The target, an HxlR family transcriptional regulator, has the sequence: MLKFKGNEYSCSMELTLDIIGGKWKPLIIWHLGKKTMRFSELKKTLPNITQKMLTQQLRALEEDQLVNRFVYTQVPPKVEYSLTERGKTLLPVLSTLCEWAIGYSNSLEDN

The starting design, a 75-residue minibinder, has the sequence: SESLSQEEKEEVLRIFVSWIAPAIRALAKEAKKKGNEKELKKLREWVEKMLSKAAKNLGLPQSLAEELVDEIMSS

Backbone model:
Amino acid sequence: MLKFKGNEYSCSMELTLDIIGGKWKPLIIWHLGKKTMRFSELKKTLPNITQKMLTQQLRALEEDQLVNRFVYTQVPPKVEYSLTERGKTLLPVLSTLCEWAIGYSNSLEDN
Amino acid sequence: SESLSQEEKEEVLRIFVSWIAPAIRALAKEAKKKGNEKELKKLREWVEKMLSKAAKNLGLPQSLAEELVDEIMSS
């Protein structure tokens, strides 16, 4: 649990996005970097995102070829999301964003 | 992975920048509005460090990182 300016964050990416006026796409990529997830699993990692918003974000990421959507033909149908090879290249880039946010937040507290 | 070309890695970095640039510009605008030159300098320095590291992580030239910093901070 990370703390900054009286708020608590479950991971460094959440802190980062809060500092820079966050967008869902980096956080989605960040969590999918850990494992393949169903929609409901992913939604649970994204505080206060609506189902409509998550659908829209995943469609955009799929359009940019960053995320795969797999539909398994079983009963009930199973849908999973994972990173493409292109999407995986964002993970080290997002790590540098997190390092920046931690350093930036620390520099503000020193003042 | 190593399956991506340099051009494909550059596209990934530009997508990343498109996601963060509006937020960074908003921070810069607020600092300018308050006349906080120290905050503007710190923000630029941290953006430079972030994009320099991001380019290195992708095996991309530092000149691209410099170009992207200027694109973010100039508008």
């Amino acid at each position: 649990m990370l703390k900054f300016k009286g708020n608590e964050y479950s991971c460094s990416m959440e802190l980062t996005l809060d500092i820079i006026g966050g967008k869902w796409k980096p956080l989605i990529i960040w969590h999918l970097g850990k494992k393949t997830m169903r929609f409901s699993e992913l939604k649970k990692t994204l505080p206060n995102i609506t189902q409509k918003m998550l659908t829209q974000q995943l469609r955009a990421l799929e359009e940019d070829q960053l995320v795969n959507r797999f539909v398994y033909t079983q009963v009930p149908p199973k849908v999973e999301y994972s990173l493409t090879e292109r999407g995986k290249t964002l993970l080290p880039v997002l790590s540098t964003l997190c390092e920046w946010a931690i350093g930036y937040s620390n520099s503000l507290e020193d003042n | 992975s190593e399956s991506l070309s340099q051009e494909e890695k550059e596209e990934v970095l530009r997508i990343f920048v498109s996601w963060i640039a509006p937020a960074i510009r908003a921070l810069a605008k607020e600092a300018k509005k308050k006349g906080n030159e120290k905050e503007l300098k710190k923000l630029r320095e941290w953006v430079e460090k972030m994009l320099s590291k991001a380019a290195k992580n992708l095996g991309l030239p530092q000149s691209l990182a410099e170009e992207l910093v200027d694109e973010i901070m100039s508008s």

The site is largely helical and hydrophobic. Binder helix 1 lays Phe16 against target Leu90, Val93, Leu94 and Leu97, and Trp19 in a pocket that includes target Pro26, Ile29 and Leu61. Binder helix 2 follows the target from Thr89 to Tyr104, while target Arg86 and Glu99 offer charged partners. All structures and outcomes here are computed, so experiments might show something different.

Each step mutates the reference, meaning the best binder so far, and is compared with it.

Step 1. What does Ile20Lys/Leu27Ile/Lys53Glu do to the starting design?

Prediction: It is expected to reduce affinity sharply, and no reliable complex emerges. Binder Ile20 originally touches the target's own Ile20, and binder Lys53 pairs with target Glu99. Burying a charge and turning attraction into repulsion could both be costly.

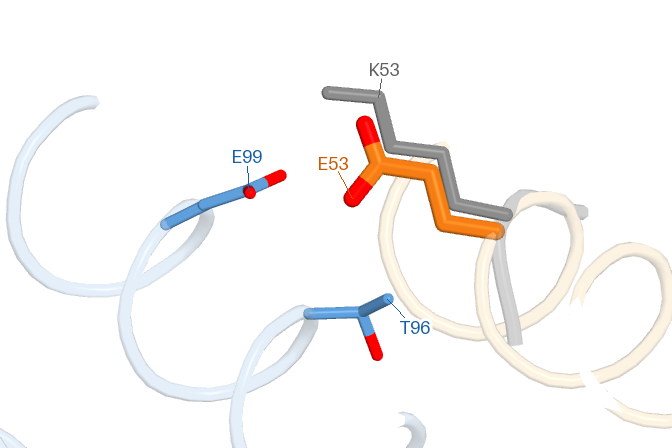
Lys53Glu is overlaid on the reference pose near target Thr96 and Glu99, with the old side chain gray, the new one orange and target residues blue. In every panel, a dashed line is a polar contact in that particular model; the text counts only contacts that most of the models share.

Step 2. How does Glu39His/Asn57His fare?

Prediction: It outperforms the start in silico and becomes the reference. Where Glu39 only grazes target Tyr104, His39 rests against it and forms a hydrogen bond, a plausible source of the gain. His57, like Asn57, sits on target Pro92.

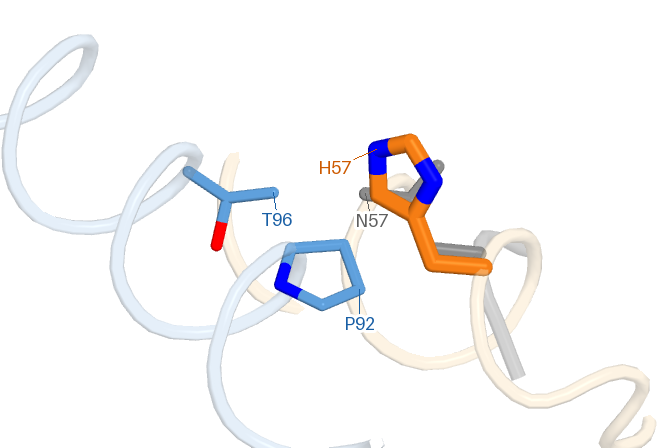
Asn57His is shown with target Pro92 and Thr96.

Step 3. What follows from Met50His/His57Glu?

Prediction: Modelled binding is much weaker, with no dependable placement of the binder. Flexible, nonpolar Met50 fits against target Thr96, Leu97 and Trp100, where a polar ring probably fits poorly. Glutamate may also be a poor neighbor for target Pro92.

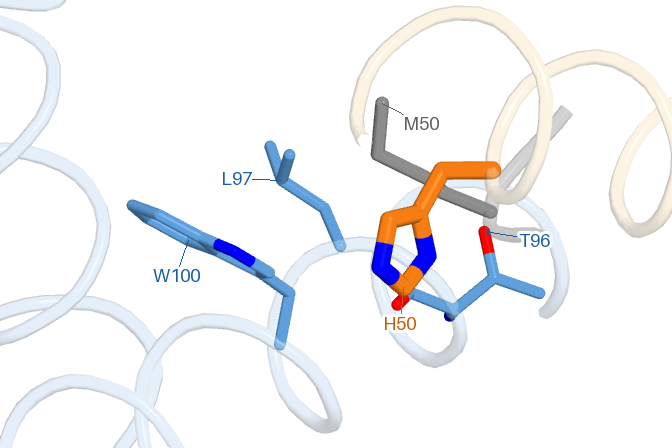
Met50His appears beside target Thr96, Leu97 and Trp100.

Step 4. How does Leu27Tyr/Lys42Arg/Leu58Ala compare?

Prediction: The calculation strongly disfavors it. Binder residue 27 trades target Tyr104 for Ile19 and Ile20, hydrogen bonding to the Ile19 backbone, and binder Arg42 bonds to target Ser107. Ala58, however, loses leucine's hold on target Thr89 and Val93. New hydrogen bonds apparently need not repay lost packing.

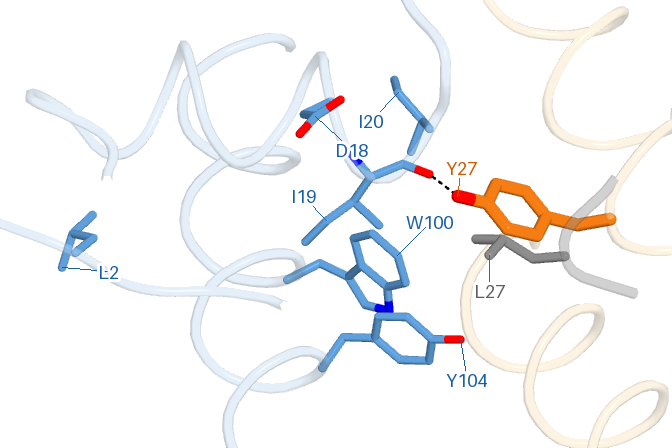
Leu27Tyr is drawn with target Ile19, Ile20, Trp100 and Tyr104.

Step 5. What is the effect of Leu4Phe/Phe16Lys/Leu58His?

Prediction: The variant is predicted to bind far more weakly, and its position is uncertain. Lysine would bring charge to the hydrophobic patch under binder Phe16, a likely penalty. Both replaced leucines also contact target Thr89, so the blame may be shared.

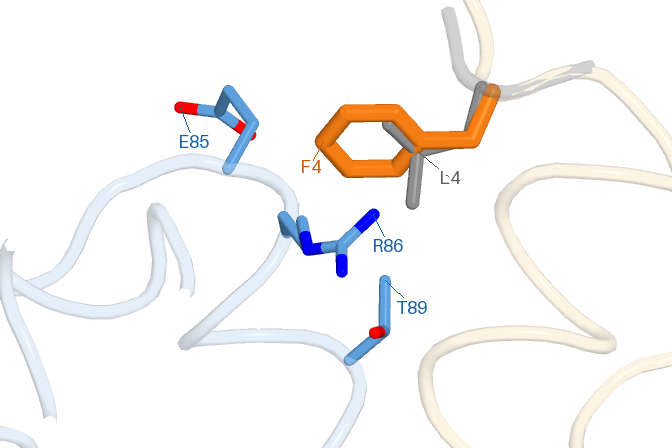
Leu4Phe is overlaid on the reference pose by target Glu85, Arg86 and Thr89.

Step 6. What about Glu2Tyr/Glu11Ala/Phe16Val?

Prediction: It underperforms badly in silico, yielding no trustworthy complex. Alanine cannot keep Glu11's salt bridge to target Arg86, and valine, though hydrophobic, is probably too small to cover target Val93, Leu94 and Leu97 as phenylalanine does.

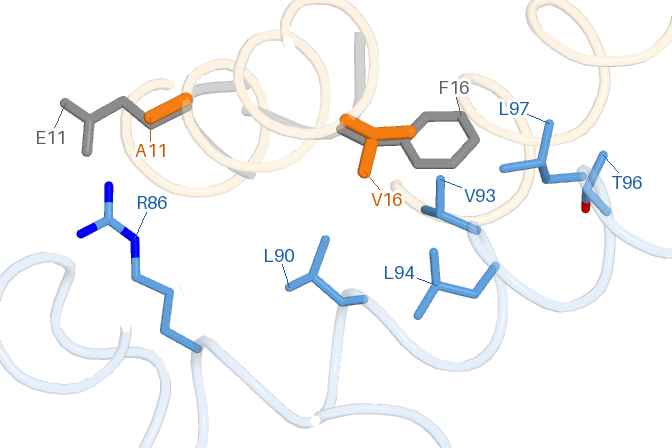
Phe16Val and Glu11Ala appear with target Arg86, Val93, Leu94 and Leu97.

Step 7. Where does Leu27Met/Trp46Asn/Val47Thr lead?

Prediction: It is expected to enhance affinity and is carried forward. Met27 keeps leucine's contact with target Tyr104 and adds target Ile19 and Trp100. Asn46 gives up most of Trp46's packing, but binder Thr47 hydrogen bonds to target Trp100, and binder Ile24 and Leu43 close around that ring. The gain may come from this joint repacking.

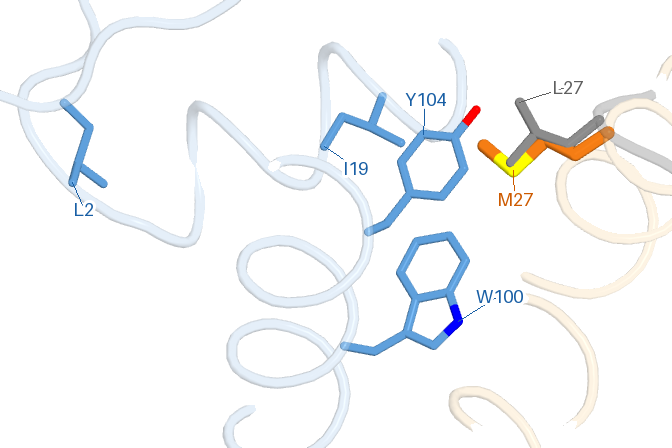
Leu27Met is shown with target Ile19, Trp100 and Tyr104.

Step 8. How does Met27Leu/Thr47Phe/His57Ile perform?

Prediction: Computed binding is weaker. Leu27 no longer reaches target Ile19, and Phe47 merely brushes target Trp100 where threonine forms a hydrogen bond. Binder His39 and Leu43 also lose contacts. Ile57 stays on target Pro92, suggesting that the trouble lies around the target's aromatic rings.

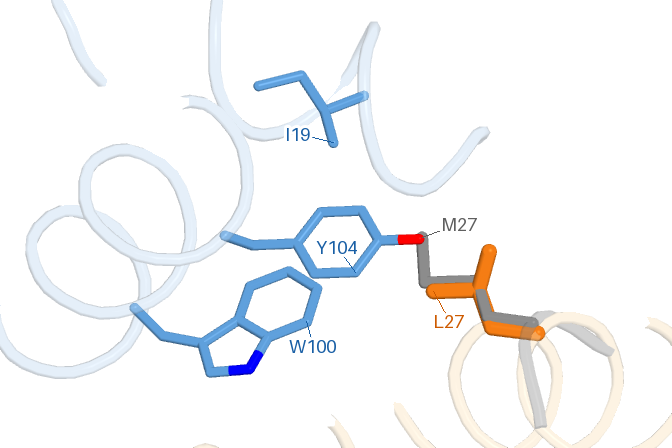
Met27Leu appears beside target Ile19, Trp100 and Tyr104.

Step 9. What happens with Phe16Leu/Trp19Asn/Met50Gln?

Prediction: Expected affinity falls steeply, and the binder finds no convincing position. Asparagine is presumably too small and polar for the pocket that binder Trp19 fills. The other mutations alter side chains resting on target Leu97, so no single cause can be isolated.

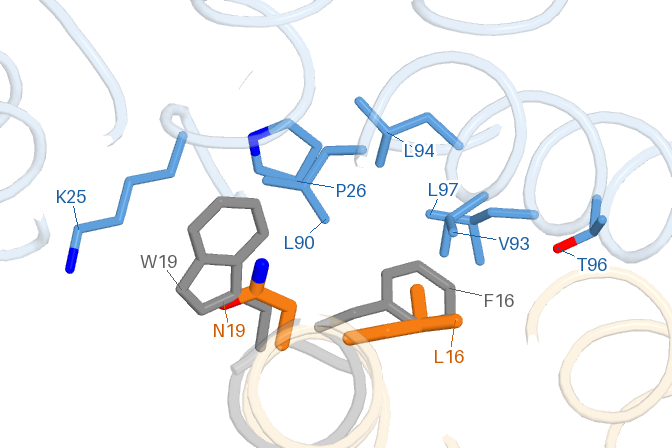
Trp19Asn and Phe16Leu are overlaid on the reference pose near target Lys25, Pro26, Leu90, Val93 and Leu97.

Step 10. What does Thr47Val/His57Leu/Leu64Phe change?

Prediction: This design is predicted to bind more weakly. Valine resembles threonine in shape but lacks its hydroxyl, so the hydrogen bond to target Trp100 disappears, as does packing there by binder Ile24 and Leu43. That seems the likeliest cause, since Leu57 still meets target Pro92 and binder residue 64 makes no lasting contact.

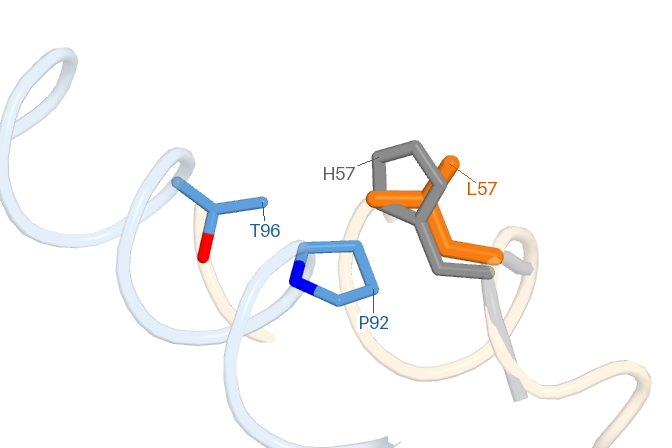
His57Leu is drawn with target Pro92 and Thr96.

Step 11. How does His39Gln/Asn46Met/His57Leu fare?

Prediction: Modelled binding is about the same, and the reference stays. Gln39 loosens the contact with target Tyr104, while Met46 settles onto target Gly103 and Tyr104, so the changes may cancel. Leu57 again keeps target Pro92.

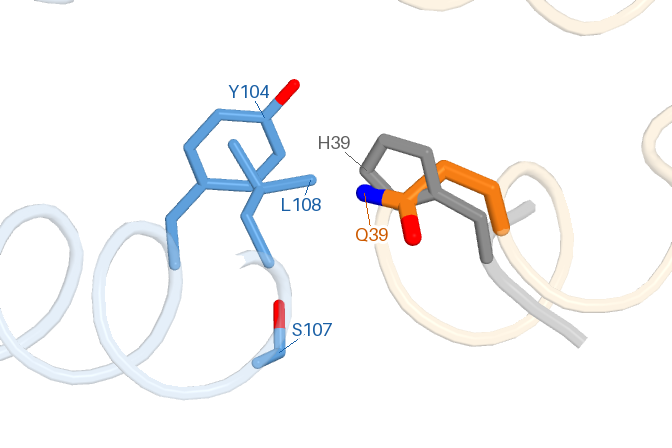
His39Gln appears with target Tyr104, Ser107 and Leu108.

Step 12. What comes of Ala31Phe/Glu67Lys?

Prediction: It roughly ties in silico and is not kept. Phe31 reaches target Tyr104, unlike alanine, but binder His39 leaves that ring to bond with the backbone of target Ser107, perhaps an even exchange. Binder residue 67 remains outside the interface.

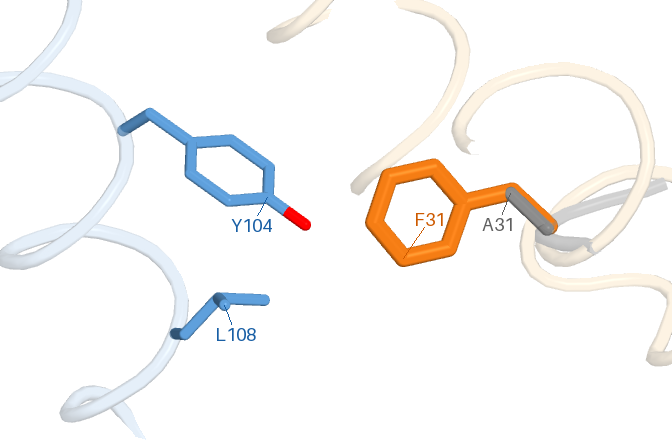
Ala31Phe is shown by target Tyr104 and Leu108.

Step 13. And Lys32Arg/Asn36Asp?

Prediction: Expected affinity is essentially unchanged, so the reference stands. Neither position engages the target steadily before or after mutation, which probably explains the indifference.

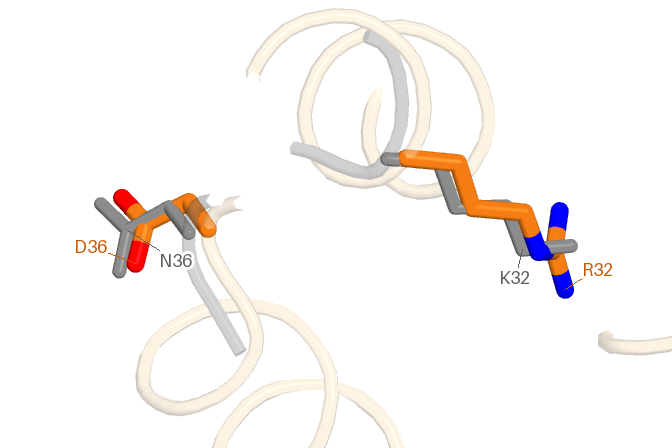
Lys32Arg and Asn36Asp are shown with no target residue near enough to draw.

Step 14. What is the effect of Glu11Arg/Trp19Val?

Prediction: The pair is heavily disfavored by the calculation, leaving the complex undefined. Valine can hardly span target Lys25, Pro26, Ile29, Leu61, Leu66 and Leu90 as tryptophan does. Arginine also puts a like charge in place of the salt bridge to target Arg86, and either change could matter.

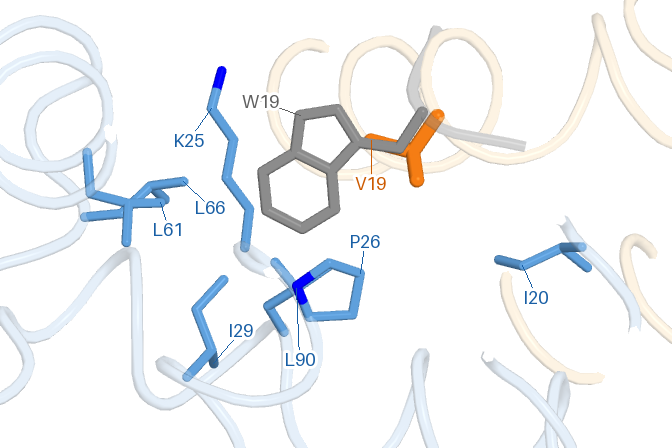
Trp19Val is drawn with target Lys25, Pro26, Ile29, Leu61, Leu66 and Leu90.

Step 15. How does Leu4Glu/Phe16His/His39Gln compare?

Prediction: Computed binding is far weaker, with no credible bound arrangement. Histidine keeps a ring at binder position 16, but its polarity probably suits target Val93, Leu94 and Leu97 poorly. Replacing binder Leu4, which lies against target Arg86 and Thr89, may add to the loss.

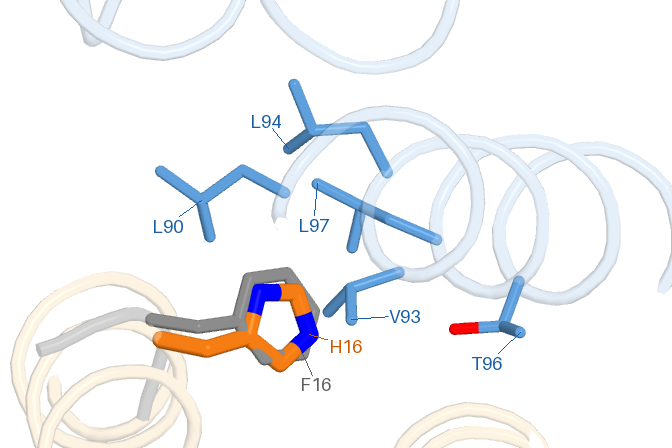
Phe16His is overlaid on the reference pose beside target Leu90, Val93, Leu94 and Leu97.

Step 16. What happens with Glu11Leu/Pro22Asn/Ala23Ser?

Prediction: The variant is predicted to bind more tightly and becomes the reference. Ser23 retains alanine's packing on target Ile20 and adds a hydrogen bond to its backbone. Leu11 surrenders the salt bridge to target Arg86, but binder Glu8 takes it over. Binder residue 22 has no stable contact, though removing proline may steady helix 1.

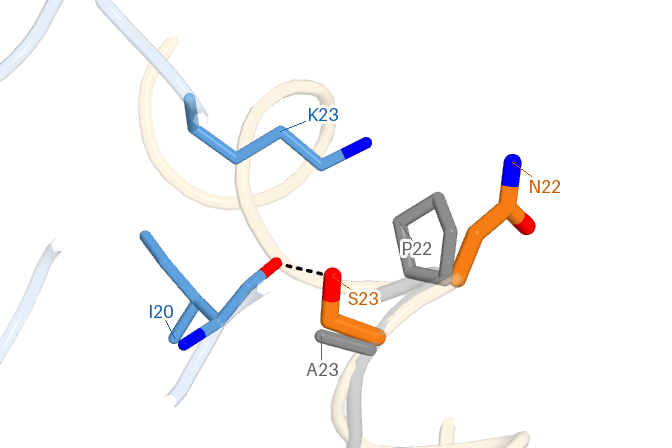
Ala23Ser and Pro22Asn appear with target Ile20 and Lys23.

Step 17. Where does Val12Asn/Lys53His/His57Gln lead?

Prediction: It is expected to reduce affinity greatly. Asn12 keeps valine's neighbors and adds hydrogen bonds to target Arg86 and Thr89, yet binder Glu8 loses its salt bridge. His53 offers target Glu99 a hydrogen bond in place of lysine's ion pair. Losing both bridges while partly burying an amide could explain the result.

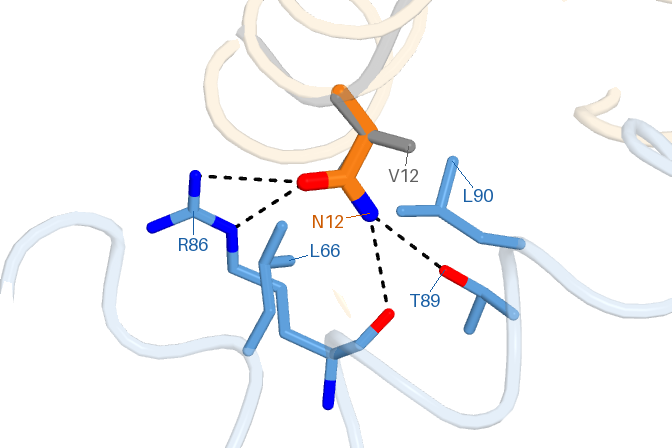
Val12Asn is shown with target Leu66, Arg86, Thr89 and Leu90.

Step 18. How does Glu8Ile/Val12Ala/His57Gln perform?

Prediction: In silico it underperforms by a wide margin. Ile8 touches target Arg86 but cannot pair with its charge. Ala12 keeps target Leu90 but, like binder Leu4, loses Arg86. New nonpolar contacts from binder Leu11, Leu13 and Leu58 apparently fail to compensate.

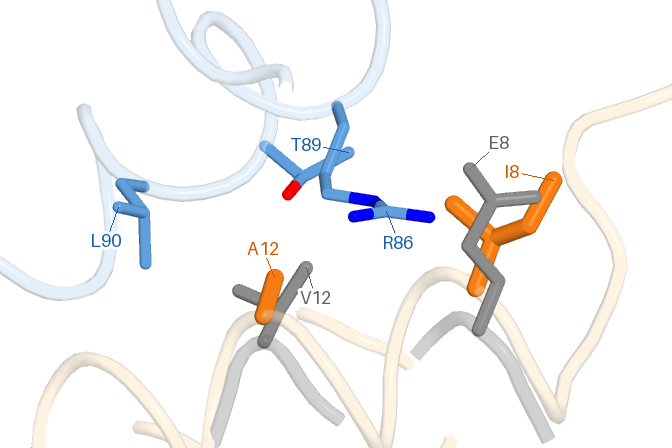
Val12Ala and Glu8Ile are drawn with target Arg86, Thr89 and Leu90.

Step 19. What does Glu8Tyr/Ile20Pro do?

Prediction: Modelled binding is much weaker. Tyr8 leans on target Arg86 without a salt bridge, and binder Leu4 loses target Arg86 and Thr89. Pro20 still touches target Leu97, as isoleucine does, but may distort helix 1 next to binder Trp19, which loses target Leu61.

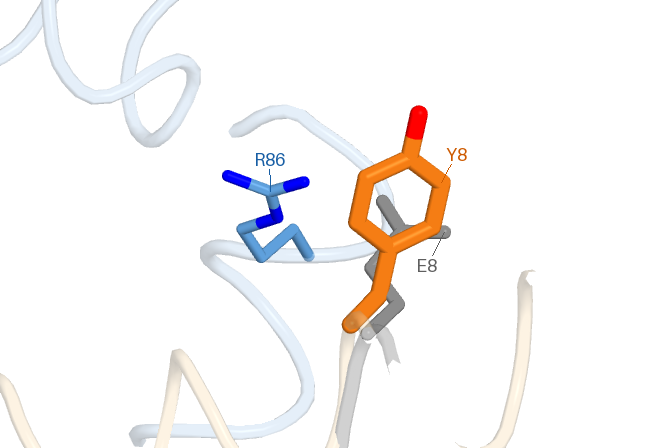
Glu8Tyr appears beside target Arg86.

The best design comes from step 16 and carries the mutations of steps 2, 7 and 16. It is predicted to bind far more tightly than the start, with a confidently modelled interface. Its sequence is: SESLSQEEKELVLRIFVSWIANSIRAMAKEAKKKGNEKHLKKLRENTEKMLSKAAKHLGLPQSLAEELVDEIMSS

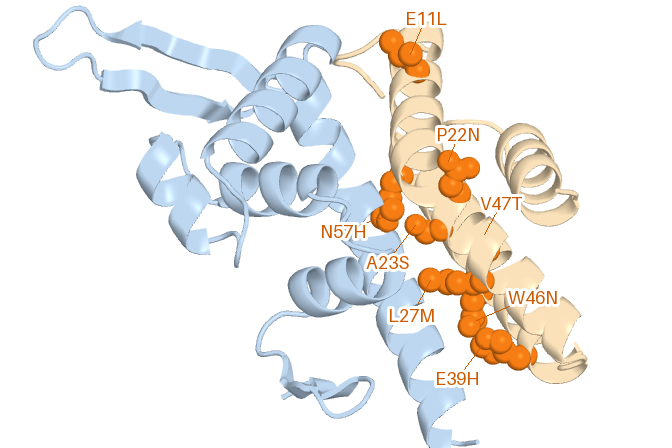
The final complex shows the target in pale blue and the binder in pale orange, with side chains that differ from the start as orange spheres.

The predictions favor a binder with large hydrophobic anchors: Trp19 in the pocket around target Pro26, Ile29 and Leu61, Phe16 on target Val93, Leu94 and Leu97, and Met50 on target Thr96, Leu97 and Trp100. Nonpolar binder Leu4, Val12, Ile20 and Leu58 support them. Around target Trp100 and Tyr104, the preferred binder combination is flexible Met27, hydrogen-bonding Thr47 and the ring of His39, with packing from Ile24 and Leu43. A small hydroxyl at binder position 23 suits the backbone of target Ile20. Target Arg86 is best met by glutamate at binder position 8 or 11, and target Glu99 by binder Lys53.

Because the mutations come in groups, these individual preferences are inferences. The calculations argue against shrinking the anchors or making them polar, leaving either target charge unpaired, putting proline at binder position 20, and giving up hydrophobic packing at the anchors or their supports for extra hydrogen bonds.